The target was the neck protein of an unclassified Queuovirinae virus, or possibly one domain of it: MAASDAFYEGIIAKIRPVFAKLGTTYNVRSPAQFNEETLASVPGNTRNVVGIVADQQTTRELSSQAWRGMDGGDWVGTKNLILLPDAKPQPKEEVQVDGKWYSLDKLVPIKPADVTVIYILDVSK

The starting design was a minibinder of 73 residues: SRRRKLRRFRRALRRVVRAQRAGDDDPDFDDLLDAAADFNPDVGGLVEDMKEFFERGNDIAFNIIARILAILQ

The two are predicted to dock like this:
């Protein structure tokens, strides 16, 4: 394990209790699977993750000045879900926010070395 | 009220981030620590870490923590 990886894992460890106290539980689902024997779709599994949603007002007031996107693009929407790597999001899964399902293939990882510290997902639409 | 404490915390955070971006050598981390303790003492350790990263010139870690602090509600 590289020394820089251990450093960023230490940052995750310090963020984790903040998410436990201030975060909200969100539902994540796997895609439905088609059963060719029955010709029917079988619902995917569901699980819970802890995250924080930053609303449009919060994002506008603070995050545009504080954010340094690794790629320089506006991958942060006007409403964003923030996940820890503990959530183990998979690109084919979806997360429900305010009654709507969003694909996890659009998560933006903040990965300063070989360690993702957080994921950000645009949930504004 | 919690909303007033959050606004104070956010203003203090914004001043520190702006100072860092401007290349100022003495952002007001003391006010930010005071505002953090008043808003939610659980985040004080992150603010102390952010100060240490500023002093070491670790902009990546500084910005990660600033982003996390900015989204708190």

The site had a hydrophobic middle, including target I15, V18, L22, I52, I110 and V117, which the binder met mainly through its third and fourth helices. Target K14 and K21 brought positive charge to one side. On another, a largely polar stretch from target T58 to Q65 faced the binder's first helix.

All the structures and shifts in binding that follow were computed, not measured. Each variant was built on the best design up to that point, the working design, and compared with it.

## Variant 1: A61L

We begin in the binder's fourth helix, where A61 rested against target Y8. With leucine there, predicted binding was reduced. L61 reached target F7 as well, but binder R14 lost touch with target E61 and L62. The added bulk may have disturbed how the binder sat.

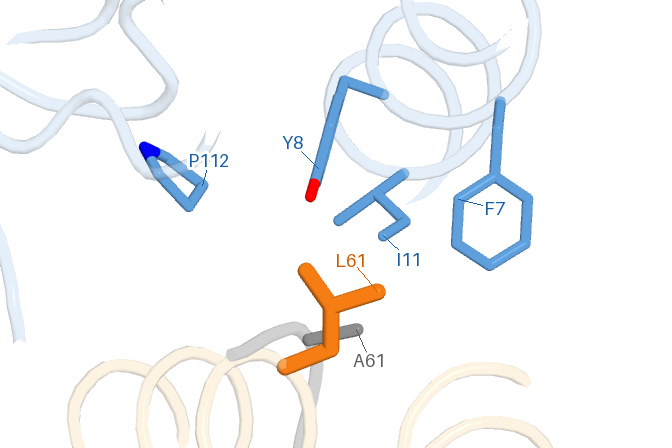
A61L beside target F7, Y8, I11 and P112, with the old side chain in gray, the new one in orange and target residues in blue. These views use one predicted model apiece and draw its polar contacts as dashes; only those that persist from model to model count as bonds in the text.

## Variant 2: L46Q

Binder L46, in the third helix, lay against target K14 and I15. Glutamine made predicted binding much weaker. The complex could not be modelled reliably, so we can only suppose that a polar amide suited this greasy surface poorly.

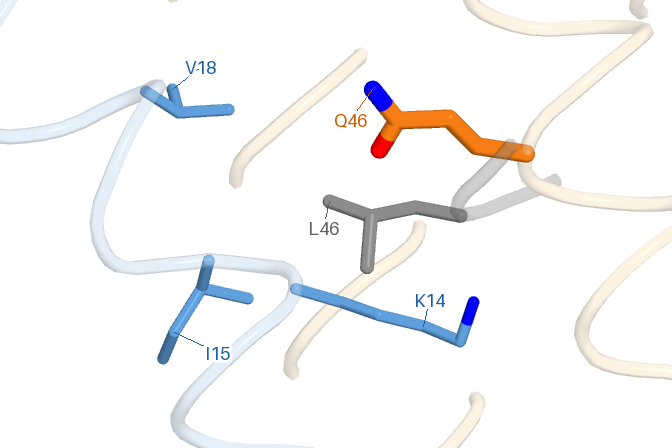
L46Q with target K14, I15 and V18.

## Variant 3: R67V

In the fourth helix, binder R67 touched target W67, W75 and I120. Predicted binding was essentially unchanged with valine, and the starting design stayed in place. V67 met target A66 and W67, and the result suggested that arginine's charge offered little net benefit here.

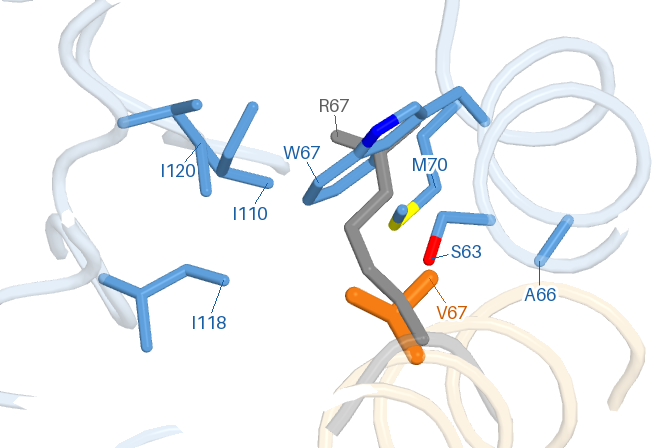
R67V among target residues including A66, W67, M70 and I120.

## Variant 4: D49W

Binder D49, in the third helix, formed a salt bridge with target K14. When it became tryptophan, predicted binding was weaker. No dependable structure emerged, although losing the charge while adding a large ring was a plausible cause.

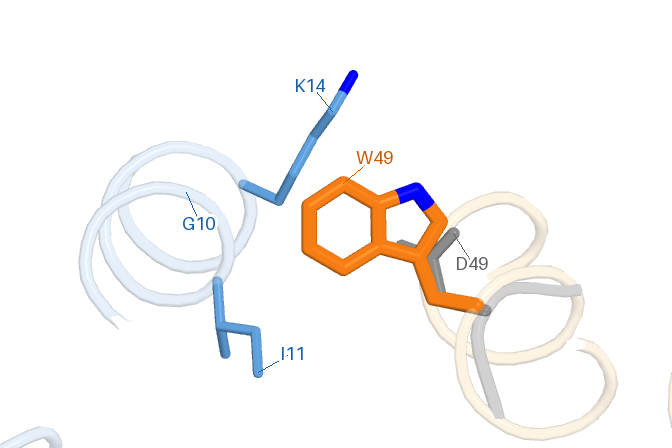
D49W near target G10, I11 and K14.

## Variant 5: R21E, R67L and I71N

Here three changes came together. Binder R21, in the first helix, hydrogen-bonded to target Q65. In the fourth helix, R67 lay against target W67, W75 and I120, and binder I71 against target I52, A54 and I82.

Predicted binding was greatly improved, and this became the working design. E21 hydrogen-bonded to target S63 and the backbone of S64 and Q65. L67 settled among target A54, T59, W67, W75 and I82, while N71 hydrogen-bonded to target T59 and the backbone of D55. A carboxylate suits a loop's hydrogen-bond donors, leucine suits a largely nonpolar pocket, and an amide can satisfy exposed backbone. Any of these may have helped, but none was tested alone.

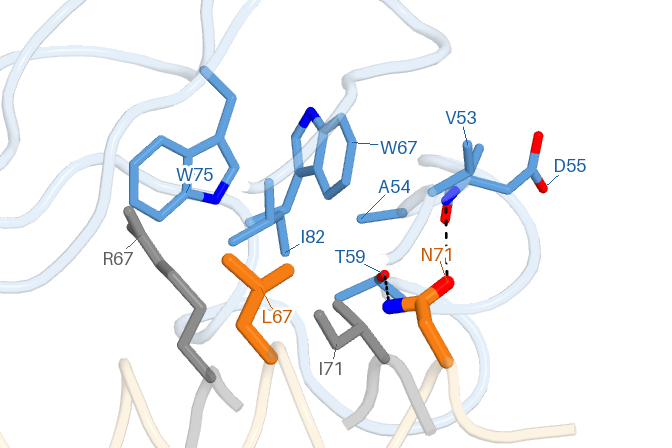
R67L and I71N with target A54, D55, T59, W67, W75 and I82.

## Variant 6: R10H

Binder R10, in the first helix, had originally hydrogen-bonded to target T58, but now had no stable partner on the target. Histidine left predicted binding about the same and was not kept. It only grazed target L62, probably too lightly to matter.

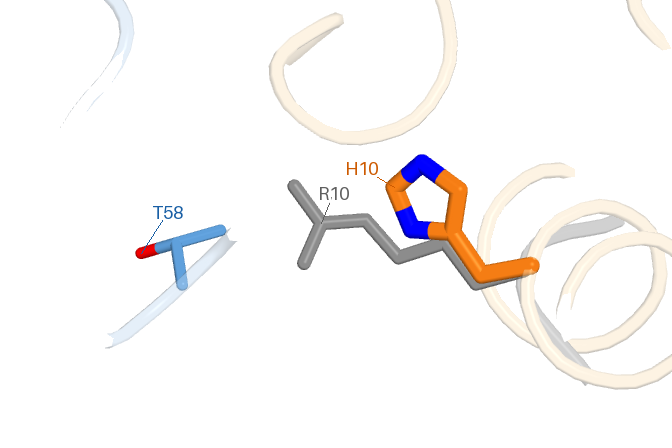
R10H and target T58.

## Variant 7: Q73H

At the binder's C-terminus, Q73 just brushed target L22. Predicted binding was reduced with histidine in its place. H73 made the same faint contact, so the interface offered no explanation.

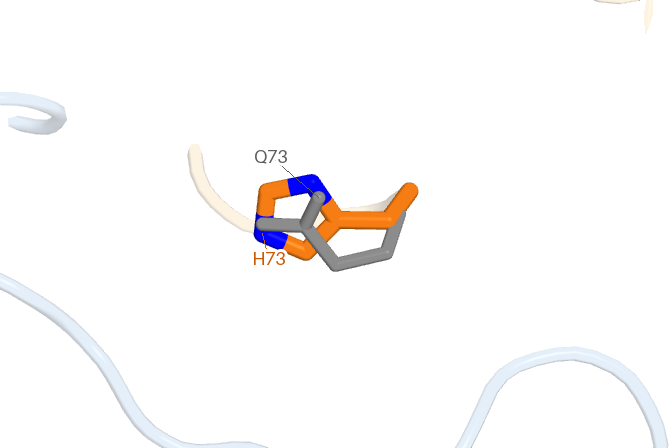
Q73H, with no target residue near enough to be drawn.

## Variant 8: R10K

Back in the first helix, binder R10, still without a lasting target contact, became lysine. Predicted binding was stronger, and the change joined the working design. K10 had no lasting contact either, so the contacts did not account for the gain.

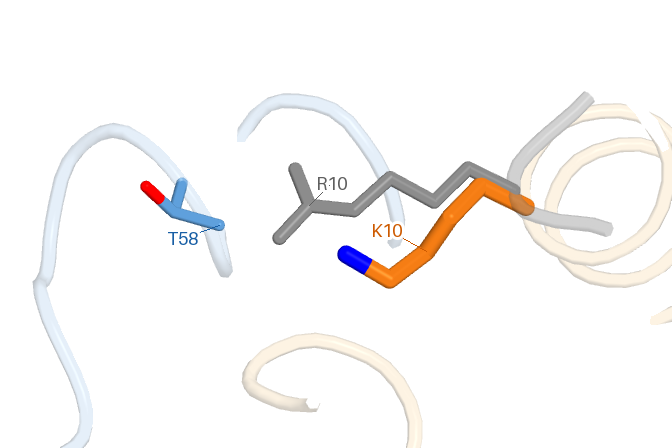
R10K and target T58.

## Variant 9: L46P

Proline next replaced binder L46, the neighbor of target K14 and I15. Predicted binding was sharply reduced. P46 touched target V18 instead of those two. As with glutamine, losing leucine's hydrophobic fit was a likely cause, and proline may also have distorted the helix.

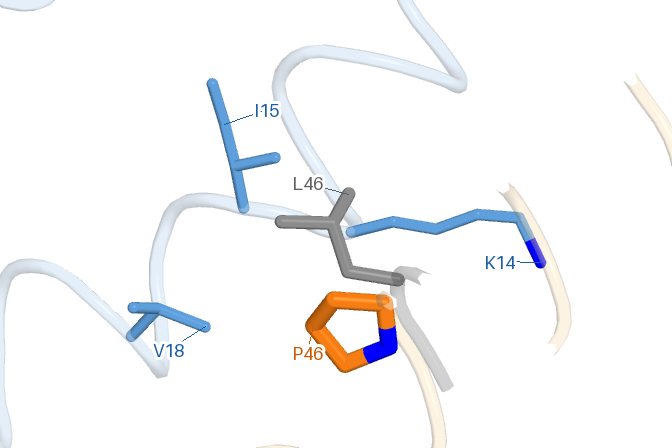
L46P beside target K14, I15 and V18.

## Variant 10: N58D

In the loop before the fourth helix, binder N58 hydrogen-bonded to target Y8. With aspartate, predicted binding was effectively unchanged, and the working design kept asparagine. D58 preserved the bond, presumably because either side chain can accept one from a tyrosine hydroxyl.

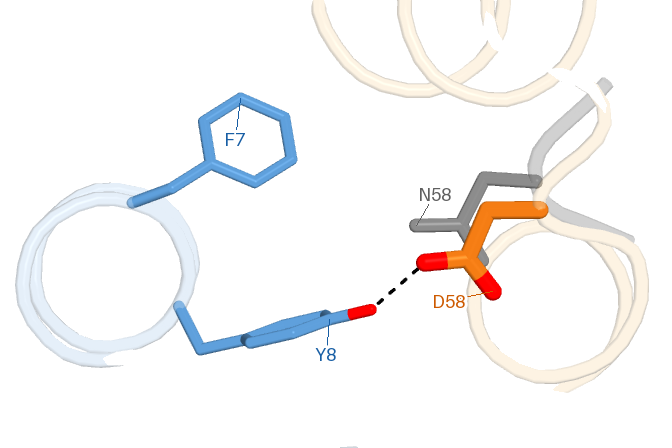
N58D next to target F7 and Y8.

## Variant 11: E21R, N40I and I60M

Binder E21 hydrogen-bonded to the target's S63 to Q65 loop. Binder N40, in a loop of its own, skimmed target K21 and L22, and I60, in the fourth helix, touched target M70 and P112.

With all three changed, predicted binding was much weaker. R21 left the target loop for the backbone of target E61, I40 leaned on target L22, and M60 retained only target P112. Losing the glutamate's hydrogen bonds would fit with variant 5, though the other two changes could have shared the blame.

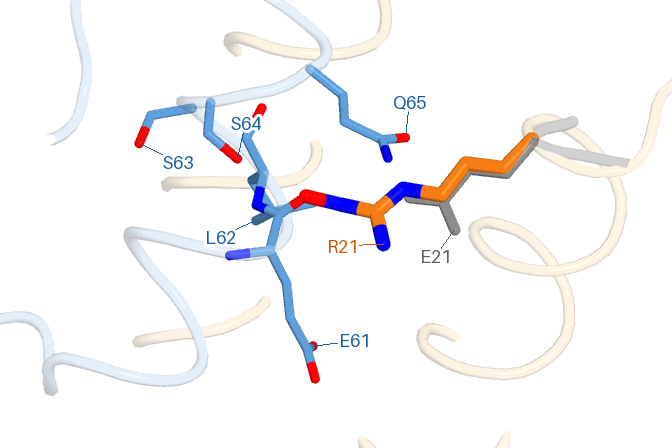
E21R along target E61, L62, S63, S64 and Q65.

## Variant 12: L46D

This time binder L46, lying on target K14 and I15, became aspartate. Predicted binding was greatly reduced. The binder shifted on the target, and D46 formed a salt bridge with target K21. That charge pair apparently could not replace the hydrophobic fit that all three substitutions here had given up.

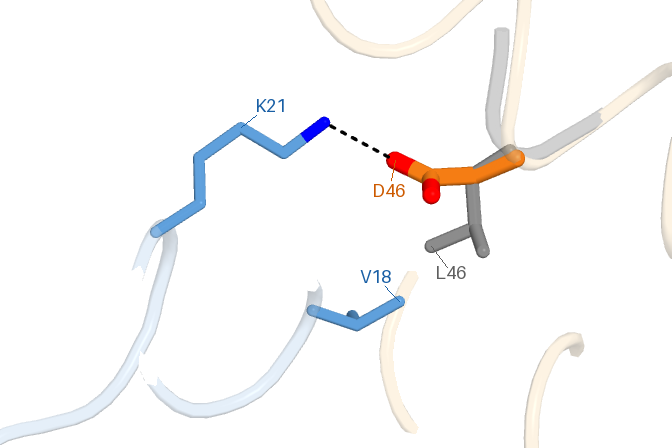
L46D with target V18 and K21, the old binder superimposed on the new pose.

## Variant 13: I64F

Binder I64, in the fourth helix, sat against target I110 and V117. Phenylalanine gave far weaker predicted binding, even though it reached target I15, M70, V117 and I118. Meanwhile, binder N58, I60 and L67 lost their respective contacts with target Y8, P112 and I82. The ring was probably too large to fit without displacing its neighbors.

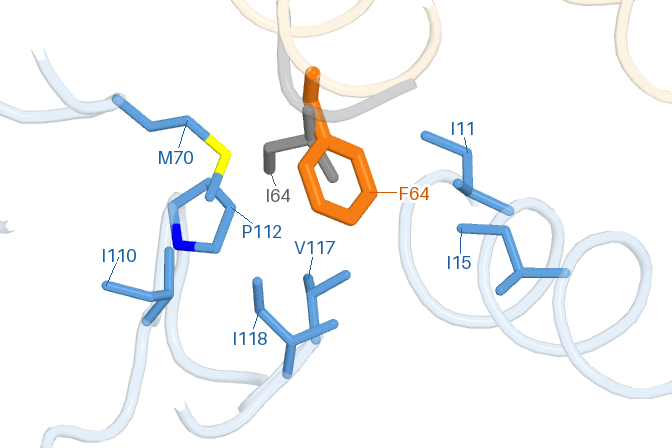
I64F among target residues including I15, M70, I110, V117 and I118.

## Variant 14: L72K

Near the binder's C-terminus, L72 covered target V18 and L22. Predicted binding was much reduced with lysine. K72 hydrogen-bonded to target T24 and the backbone of L22 and reached target I52, but it left target V18, and binder L46 lost target K14 and I15. The new polar bonds seemed a poor trade for that packing.

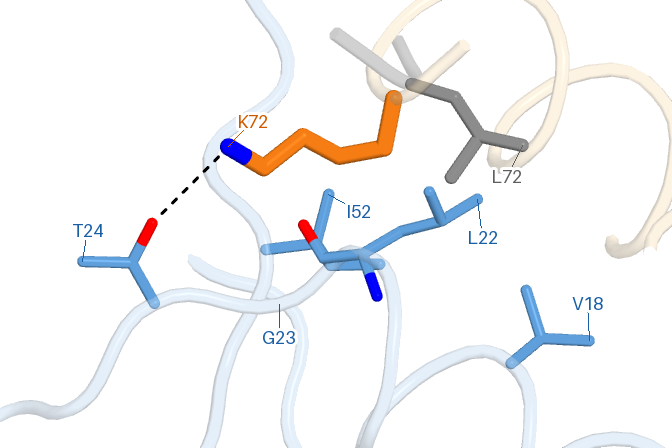
L72K with target V18, L22, G23, T24 and I52.

## Variant 15: D42K

Binder D42, in the third helix, touched target P17 and formed a salt bridge with target K21. Reversing its charge made predicted binding far weaker. K42 made only glancing contact with target P17 and V18. Most likely, an attraction to the target lysine had become a repulsion.

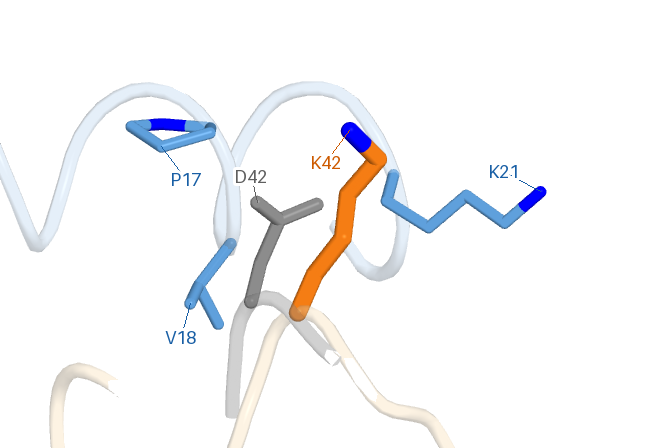
D42K near target P17, V18 and K21.

## Variant 16: F53A

Farther along that helix, binder F53 pressed against target F7 and I11. Trimming it to alanine improved predicted binding, and this became the working design. A53 still touched target F7, now joined by binder E52, while binder D49 and I65 gained contact with target I11. Removing the ring may have let the surrounding residues settle closer.

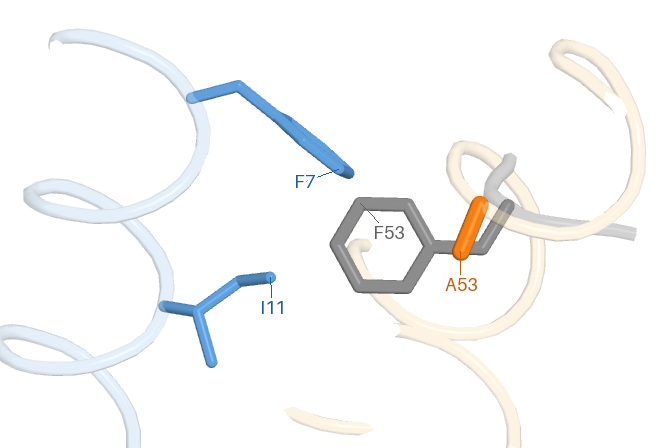
F53A beside target F7 and I11.

## Variant 17: G45N, D49G and E52A

These changes all lay in the binder's third helix. G45 grazed target K14, D49 touched target I11 and formed a salt bridge with target K14, and E52 rested on target F7.

Predicted binding was about unchanged, and the changes were not kept. N45 now lay against target K14, while G49 and A52 hardly reached their old partners. The asparagine may have offset the losses, or that salt bridge may have mattered little. Either way, the lost charge alone need not have explained the earlier result with D49W.

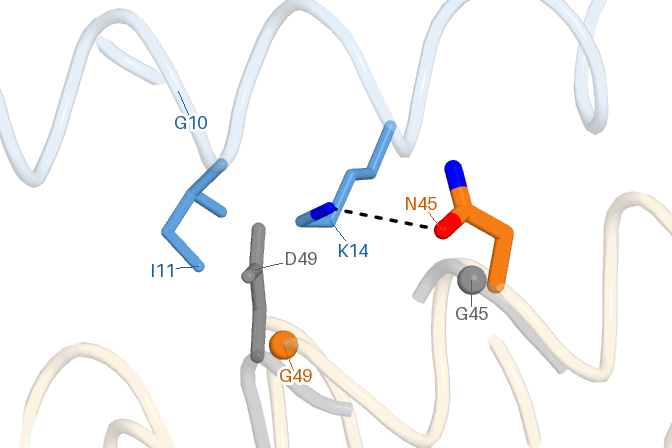
D49G and G45N with target G10, I11 and K14.

## The design and its lessons

The best design overall was variant 16, which carried R10K, R21E, F53A, R67L and I71N. Its interface was modelled with confidence, and its predicted binding was much stronger than that of the start.

Its sequence was: SRRRKLRRFKRALRRVVRAQEAGDDDPDFDDLLDAAADFNPDVGGLVEDMKEAFERGNDIAFNIIALILANLQ

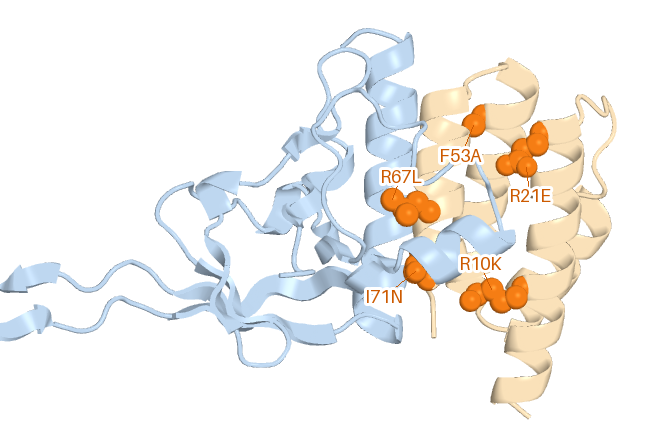
The whole final complex, with the target in pale blue, the binder in pale orange and side chains that differ from the start as orange spheres.

So what did this target want from a binder? In the hydrophobic middle, the predictions favored medium-sized aliphatic side chains: binder L46 against target K14, I15 and V18, binder I64 against target I110 and V117, and binder L72 against target V18 and L22. Facing target F7 and Y8, they favored alanine at binder positions 53 and 61 over the larger residues tried.

Around the middle, they favored matched polar groups. Binder D42 paired with target K21, binder E21 held the target's S63 to Q65 loop, and binder N71 bonded to target D55 and T59. The last two were supported only as a set with binder L67, which lay beside target W67. Lysine was also preferred at binder position 10, for reasons the contacts did not reveal.

The predictions argued against polar residues or proline at binder position 46, lysine at 42 or 72, and large rings at 49 or 64. Extra contacts from one side chain were no guarantee of stronger predicted binding, especially when its neighbors lost theirs.